Fitting a nanobody to an ester cyclase

This site poses a problem of mixed chemistry. The target presents greasy methionine, leucine and phenylalanine side chains beside proline-rich loops, charged residues and exposed backbone. A binder must cover the nonpolar surface without stranding polar groups that would otherwise pair with water.

Target sequence: MELMQTLDDAWNAQDIDTFNSRHHEDVVVRWPGKPETHGQHNHEAEARDFFKAFPDQRLGNRPYKVLFASGDWTCSIARFTGTMTGPMTGPDGNEIPPTGKSFDVDFCTVARWVDGKIAEENLFYDLTTFMKQIGLA

Starting nanobody: QVQLVESGGGLVQAGGSLRLSCAASGSISGIIGVGWYRQAPGKQRELVATILVFSFILYADSVKGRFTISRDNAKNTVYLQMNSLKPEDTAVYYCRHKLLREGERYDYWGQGTQVTVSS

The two are predicted to dock like this:
Amino acid sequence: MELMQTLDDAWNAQDIDTFNSRHHEDVVVRWPGKPETHGQHNHEAEARDFFKAFPDQRLGNRPYKVLFASGDWTCSIARFTGTMTGPMTGPDGNEIPPTGKSFDVDFCTVARWVDGKIAEENLFYDLTTFMKQIGLA
Amino acid sequence: QVQLVESGGGLVQAGGSLRLSCAASGSISGIIGVGWYRQAPGKQRELVATILVFSFILYADSVKGRFTISRDNAKNTVYLQMNSLKPEDTAVYYCRHKLLREGERYDYWGQGTQVTVSS
Repeated sequence: MELMQTLDDAWNAQDIDTFNSRHHEDVVVRWPGKPETHGQHNHEAEARDFFKAFPDQRLGNRPYKVLFASGDWTCSIARFTGTMTGPMTGPDGNEIPPTGKSFDVDFCTVARWVDGKIAEENLFYDLTTFMKQIGLA
Repeated sequence: QVQLVESGGGLVQAGGSLRLSCAASGSISGIIGVGWYRQAPGKQRELVATILVFSFILYADSVKGRFTISRDNAKNTVYLQMNSLKPEDTAVYYCRHKLLREGERYDYWGQGTQVTVSS
């Protein structure tokens, strides 16, 4: 689906304004293993935290490993890479210094679109592998 | 330089509830994981629950839906709410903080608190 393609183009460009505009104000974002994110601004905060830790991050969306749509839903699998050259917010709210180590995992996005914007989004990746790759496990 | 003090253990009937607390003090920078492990007699210490970076939480399969881990940042305290307790939950429960300092990972453990679930 072209909408999913251009959304991830905005993610890769770290174009926050375009990225936000592609989500409904009341979007629900599910990260299995943590509480749901409610609202466009809260999801933006997640993106900014991630970009801080991984300024060079990229999703391989040209092409995706898998991309299909059914009804209002899209499903994608992309190669997701980055290097921890910035600090990361830890589980106690304090910063973890950069490790200089890189991750390379598959990232799956399952999204429901309403009027050209994401109303709900489910995000999956292998957290254990990610943590080991960046030196945190 | 990190000190962990557990509390809240005790004896409880099967189906009952307990809440464990772990207060942390000292030099607590670079924390990459906070959580709970347990060790039953004659068994290896096993993960119960841990809070990781990006607020991800891992639970052992045996406790999912029954136990809830949480944290109070202002008090530097980690909690484990244990509901629907079973005799097989009987163990010494240990608080663990994992830290990253100068590229090296360190584990800090509390002394443990006994939880005994009677049938």

All structures and binding outcomes here are computer predictions, not measurements. Numbering runs sequentially along each chain, without an antibody numbering scheme.

Initially, the binder's CDR2 loop lays Val53, Phe54 and Phe56 against the target, while CDR1 contributes Ile31 and Ile32, and CDR3 contributes Arg105. Every substitution is in the binder, and each design is compared with the baseline, the best design so far.

Problem: With L52V, F54H, F56Y and R105M, is binding tightened or loosened?

Solution: Loosened, the prediction suggests, and no reliable pose emerges. The binder's Phe54 originally sits among the target's Phe50, Phe54, Met88 and Phe130. The more polar histidine may suit that greasy cluster poorly, though any of the substitutions could be responsible.

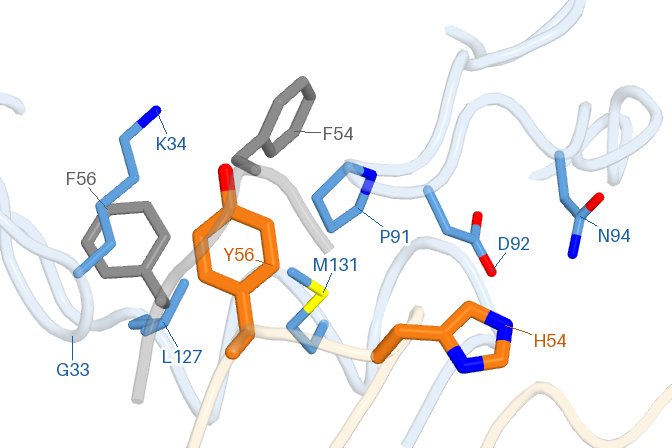
F56Y and F54H near the target's Gly33, Lys34, Pro91 and Leu127, with old side chains gray, new ones orange and target residues blue. Throughout, dashed lines are the polar contacts of just the one model drawn; only those that persist from model to model count as bonds in the text.

Problem: Are F54V and L100F worth making?

Solution: Probably not; binding is predicted to fall steeply, with no dependable placement of the binder. Valine keeps position 54 nonpolar but probably cannot fill the space a ring occupies. The effect of enlarging Leu100, a marginal CDR3 contact, cannot be separated out.

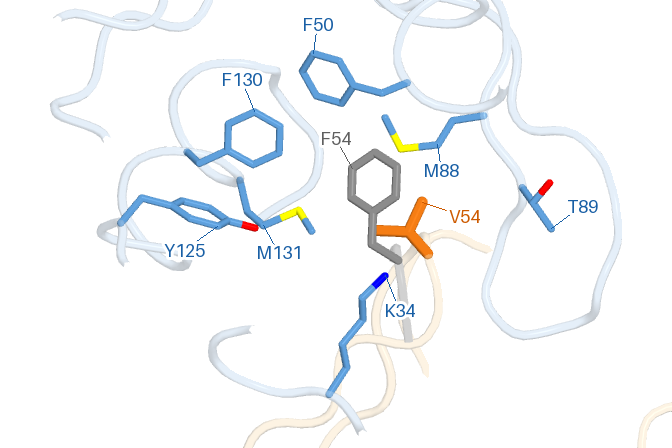
F54V with the target's Phe50, Met88, Phe130 and Met131.

Problem: If we introduce I32V and L58M, should we expect the binder to improve?

Solution: No, expect a decline. In the baseline, the binder's Ile32 rests on the target's Ile96 and Leu136, while its Leu58 grazes the target's Leu127. The new pose is uncertain, so contacts cannot explain why such mild substitutions hurt.

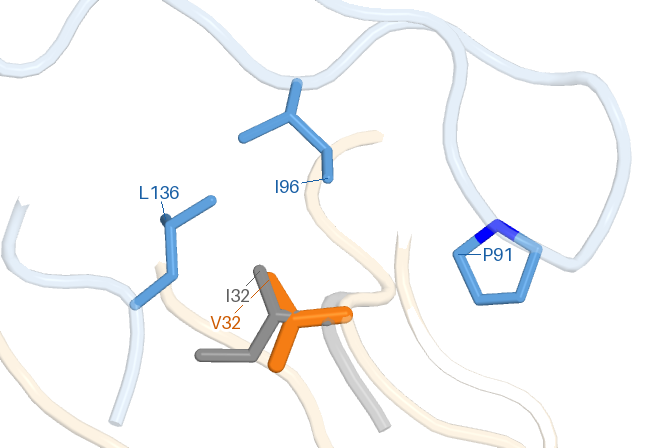
I32V with the target's Pro91, Ile96 and Leu136.

Problem: If the baseline acquires I31L and K98L, which way does binding move?

Solution: Probably nowhere; the prediction stays flat. The binder's Leu31 adds the target's Pro91 to the existing Asp92 contact, and binder position 98 makes no lasting contact before or after. Gains and losses in CDR2 may cancel. The starting design remains the baseline.

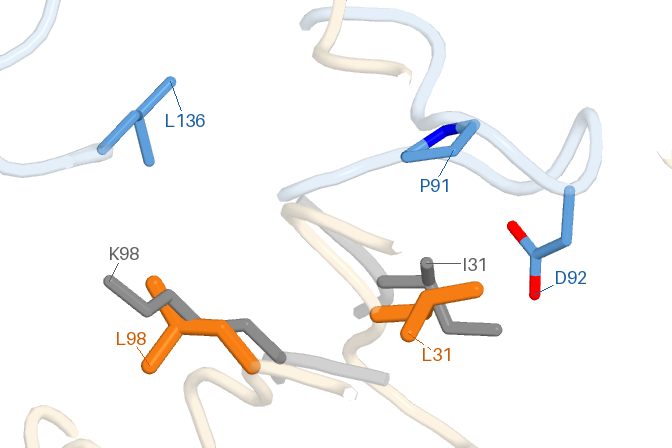
I31L and K98L with the target's Pro91, Asp92 and Leu136.

Problem: Do F56Y and L58I tighten or loosen binding?

Solution: They tighten it, according to the prediction, and both carry forward. The binder's Tyr56 gives up the target's Trp31 and Pro32 but stays against Gly33, Lys34 and Leu127 and now hydrogen-bonds to Tyr125. A ring with a polar tip plausibly suits this mixed surface. The binder's Ile58 makes no stable contact, though an indirect contribution is possible.

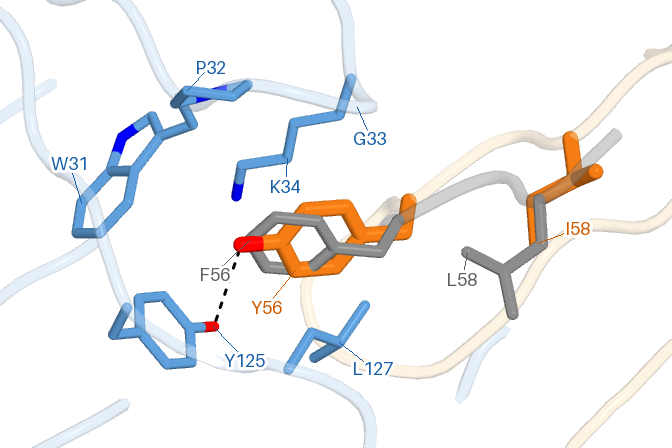
F56Y and L58I with the target's Gly33, Lys34, Tyr125 and Leu127.

Problem: Is it worth adding L100Y and R105N?

Solution: Not for binding; no change is expected, and the baseline stands. The binder's Tyr100 lies across the target's Ile96, Pro97, Thr99 and Leu136, where leucine made only glancing contact. The shorter Asn105 keeps a hydrogen bond to the target's Gly135 backbone but lets go of Ala137. This and losses elsewhere may offset the added packing.

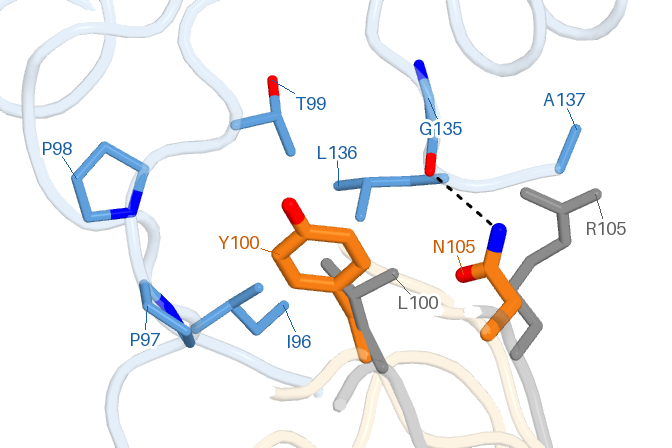
L100Y and R105N with the target's Ile96, Pro97, Gly135 and Ala137.

Problem: Should we expect improvement from G30S, Y56F, R105N and D107V?

Solution: No, a decline is predicted. Removing the hydroxyl at binder position 56 removes the hydrogen bond to the target's Tyr125. Binder position 30 also loses its backbone bond to the target's Glu95, and position 105 loses Ala137, while 107 stays out of contact. The result fits a useful tyrosine hydroxyl without isolating it.

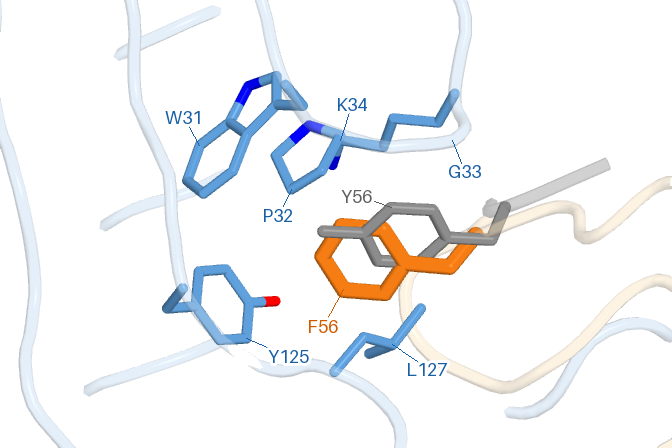
Y56F with the target's Trp31, Lys34, Tyr125 and Leu127.

Problem: Suppose the baseline gains I31L and L100Y. Where does binding go?

Solution: Upward, most likely, and this becomes the baseline. The binder's Leu31 keeps the target's Asp92, while its Tyr100 again covers Ile96, Pro97, Thr99 and Leu136. A broad ring probably suits that largely nonpolar patch, and this time the binder's Arg105 is retained. Each substitution has appeared in a neutral pair, so context seems to matter.

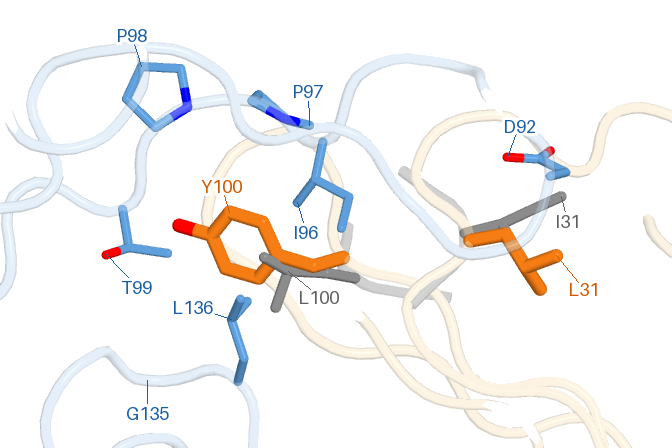
L100Y and I31L with the target's Asp92, Ile96, Pro97 and Leu136.

Problem: With I57S and R101L, is the grip tighter or looser?

Solution: Looser, by the look of the prediction. The binder's Ser57 makes a backbone hydrogen bond to the target's Gly33, which isoleucine only brushed, and Leu101 loses arginine's faint touch on the target's Pro97. These contacts do not readily explain the decline.

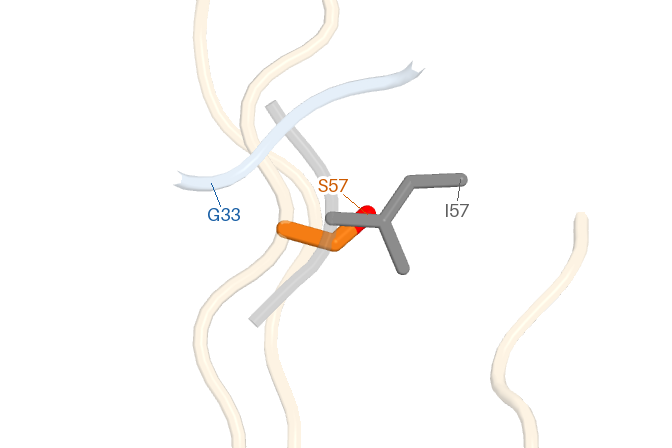
I57S with the target's Gly33.

Problem: Would L31F, Y56P, I57F and R105K pay off?

Solution: Probably not; a large loss of binding is predicted. The binder's Pro56 retains only the target's Lys34, abandoning Gly33, Tyr125 and Leu127. Proline lacks tyrosine's reach and restricts the backbone, making it a likely culprit. New contacts from the binder's Phe31, Phe57 and Lys105, to the target's Pro91, Pro35 and Ala137 respectively, apparently cannot compensate.

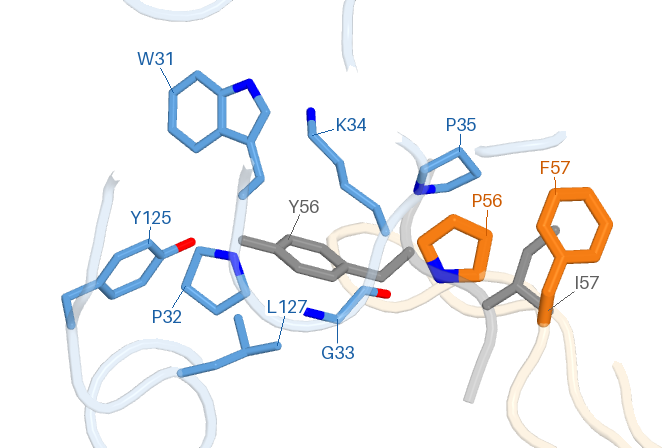
Y56P and I57F with the target's Lys34, Pro35, Tyr125 and Leu127.

Problem: If we introduce I32V, V53P, K98L and R105N, should the binder improve?

Solution: Yes, improvement is expected, and all four join the baseline. The binder's Val32 keeps the target's Ile96 and Leu136, and its Pro53 keeps Met88 and Met131. Its Leu98 newly reaches the target's Ala137, while Asn105 preserves the Gly135 backbone bond but drops Leu136. Proline may steady CDR2 and leucine adds nonpolar contact, but neither can be credited alone.

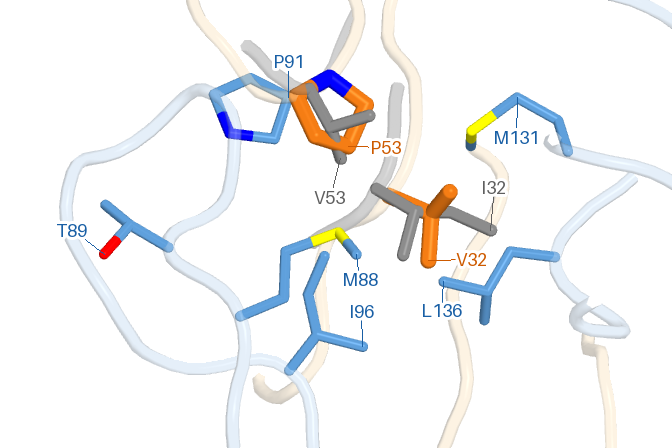
V53P and I32V with the target's Met88, Ile96, Met131 and Leu136.

Problem: Given V32F, L52F, Y56L and Y100L, which direction does binding take?

Solution: Sharply downward, most likely, and the model finds no convincing pose. The binder loses both tyrosines that spread over the target, along with the hydrogen bond to the target's Tyr125. Phenylalanines at binder positions 32 and 52 may also crowd the interface.

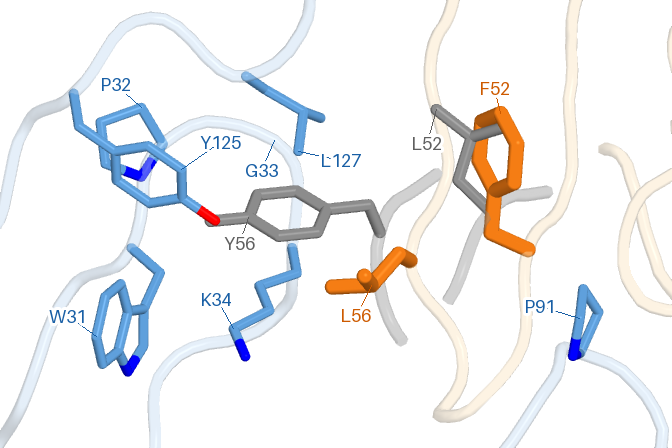
Y56L and L52F, laid onto the earlier design's pose, with the target's Lys34, Pro91, Tyr125 and Leu127.

Problem: Is binding tightened or loosened by P53K and L98R?

Solution: Greatly loosened, the model predicts, leaving the pose unresolved. The binder's Pro53 and Leu98 had nonpolar partners in the target's Met88, Met131 and Ala137. Burying charge there is probably costly. Lysine at binder position 98 was tolerated earlier, which makes position 53 the stronger suspect.

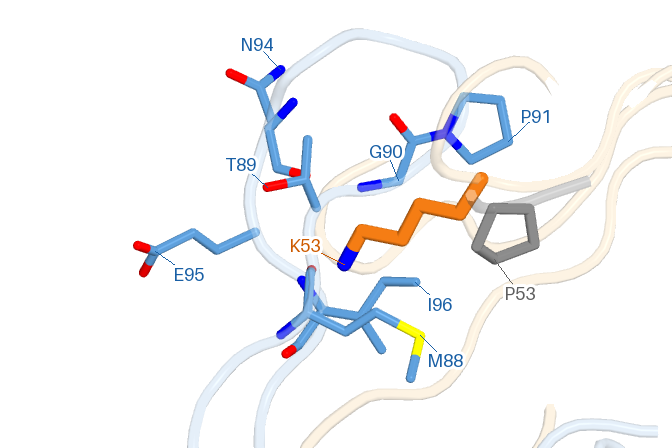
P53K, laid onto the earlier design's pose, with the target's Met88, Pro91 and Ile96.

Problem: Are F54Y and Y56K worthwhile?

Solution: Probably not; predicted binding drops heavily, with no trustworthy pose. A hydroxyl at binder position 54 may fit badly among the target's Phe50, Met88 and Phe130. Lysine at 56 removes a ring and would bring positive charge near the target's Lys34. Either could do the damage.

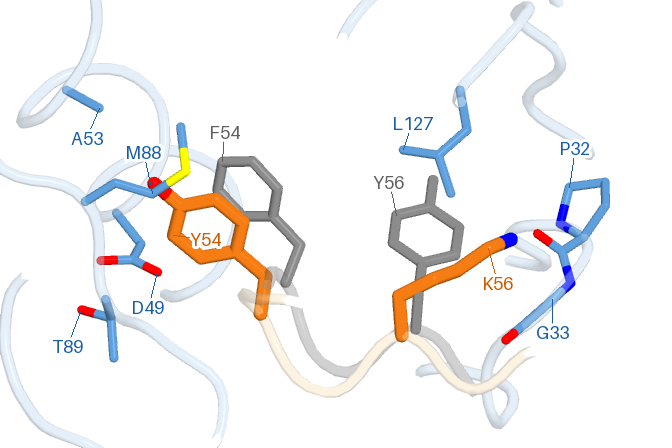
F54Y and Y56K, laid onto the earlier design's pose, with the target's Gly33, Asp49, Met88 and Leu127.

Problem: Should we expect a better binder from L31V and Y56D?

Solution: No, expect a steep decline. The binder's Asp56 forms a salt bridge with the target's Lys34 and still touches Leu127, but loses Gly33 and Tyr125. The smaller Val31 gives up the target's Pro91. An exposed charge pair seems a poor trade for this packing and the tyrosine's hydrogen bond.

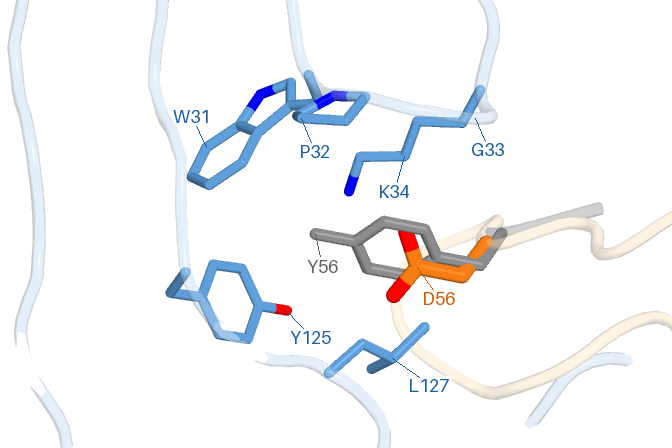
Y56D with the target's Gly33, Lys34, Tyr125 and Leu127.

Problem: If the baseline takes on L98V and Y100I, how does binding shift?

Solution: Far downward, most likely. The binder's Val98 no longer reaches the target's Ala137, and its Ile100 keeps Leu136 while losing Ile96, Pro97 and Thr99. The binder's Asn105 also loses its hydrogen bond. Both new side chains are nonpolar, which suggests that CDR3 needs reach and shape as well as greasiness.

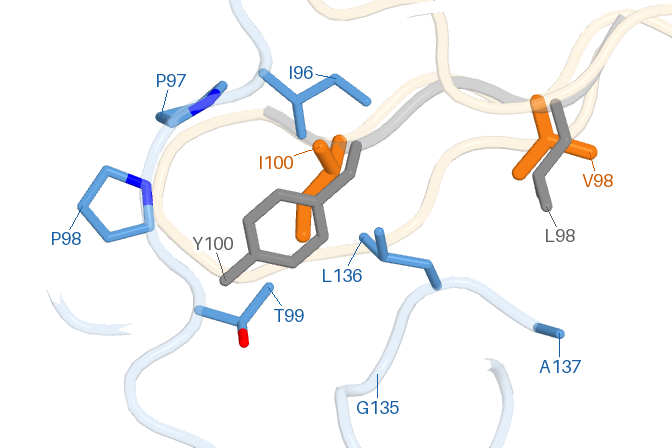
Y100I and L98V with the target's Ile96, Pro97, Leu136 and Ala137.

Problem: With L31I and Y100W, does binding tighten or loosen?

Solution: It is predicted to loosen. The binder's Ile31 keeps leucine's contacts, while Trp100 keeps tyrosine's and adds hydrogen bonds to the backbone of the target's Pro97 and Pro98. The binder's Leu98, however, loses the target's Ala137. The bulkier ring may shift CDR3, but the contacts explain this decline only partly.

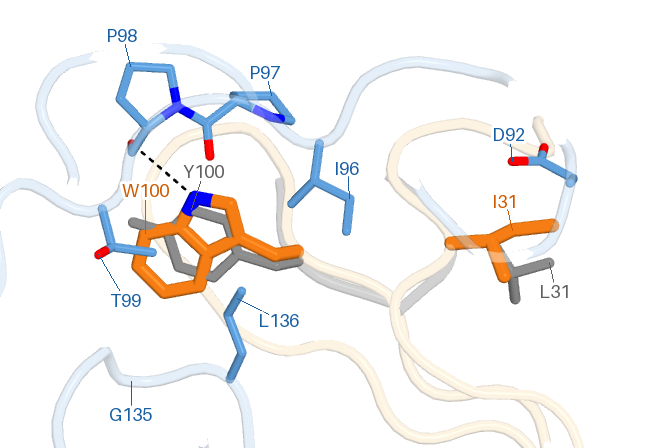
Y100W and L31I with the target's Asp92, Ile96, Pro97 and Pro98.

The best design overall carries I31L, I32V, V53P, F56Y, L58I, K98L, L100Y and R105N. It is predicted to bind far better than the start, with moderate confidence in the modelled interface.

Final nanobody: QVQLVESGGGLVQAGGSLRLSCAASGSISGLVGVGWYRQAPGKQRELVATILPFSYIIYADSVKGRFTISRDNAKNTVYLQMNSLKPEDTAVYYCRHLLYREGENYDYWGQGTQVTVSS

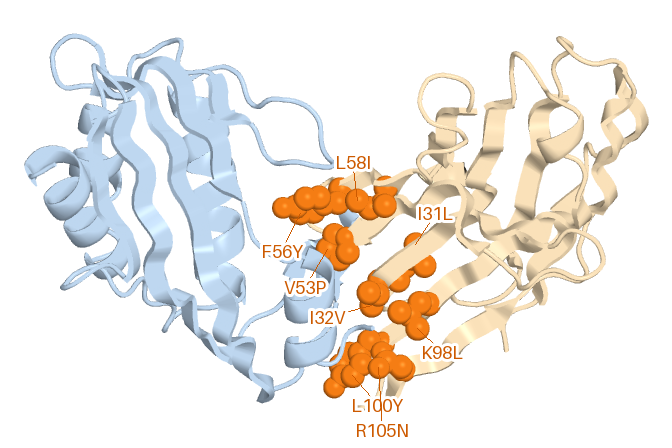
The final complex, with the target pale blue, the binder pale orange and side chains that differ from the start as orange spheres.

For this target, the predictions favor three aromatic anchors on the binder. Phe54 fills the greasy cluster of the target's Phe50, Met88 and Phe130. Tyr56 lies along the target's Gly33, Lys34 and Leu127 and hydrogen-bonds to Tyr125. Tyr100 covers the target's Ile96, Pro97, Thr99 and Leu136.

Around these, they favor compact nonpolar side chains at binder positions 31, 32 and 53, a leucine at 98 to reach the target's Ala137, and a hydrogen-bond donor at 105 for the target's Gly135 backbone. Because substitutions came in groups, these individual preferences remain inferences.

The predictions argue against charge at binder positions 53 and 56, smaller or more polar replacements for Phe54, and giving up the rings at 56 and 100. An added salt bridge or hydrogen bond is not enough to predict a gain when the surrounding packing suffers.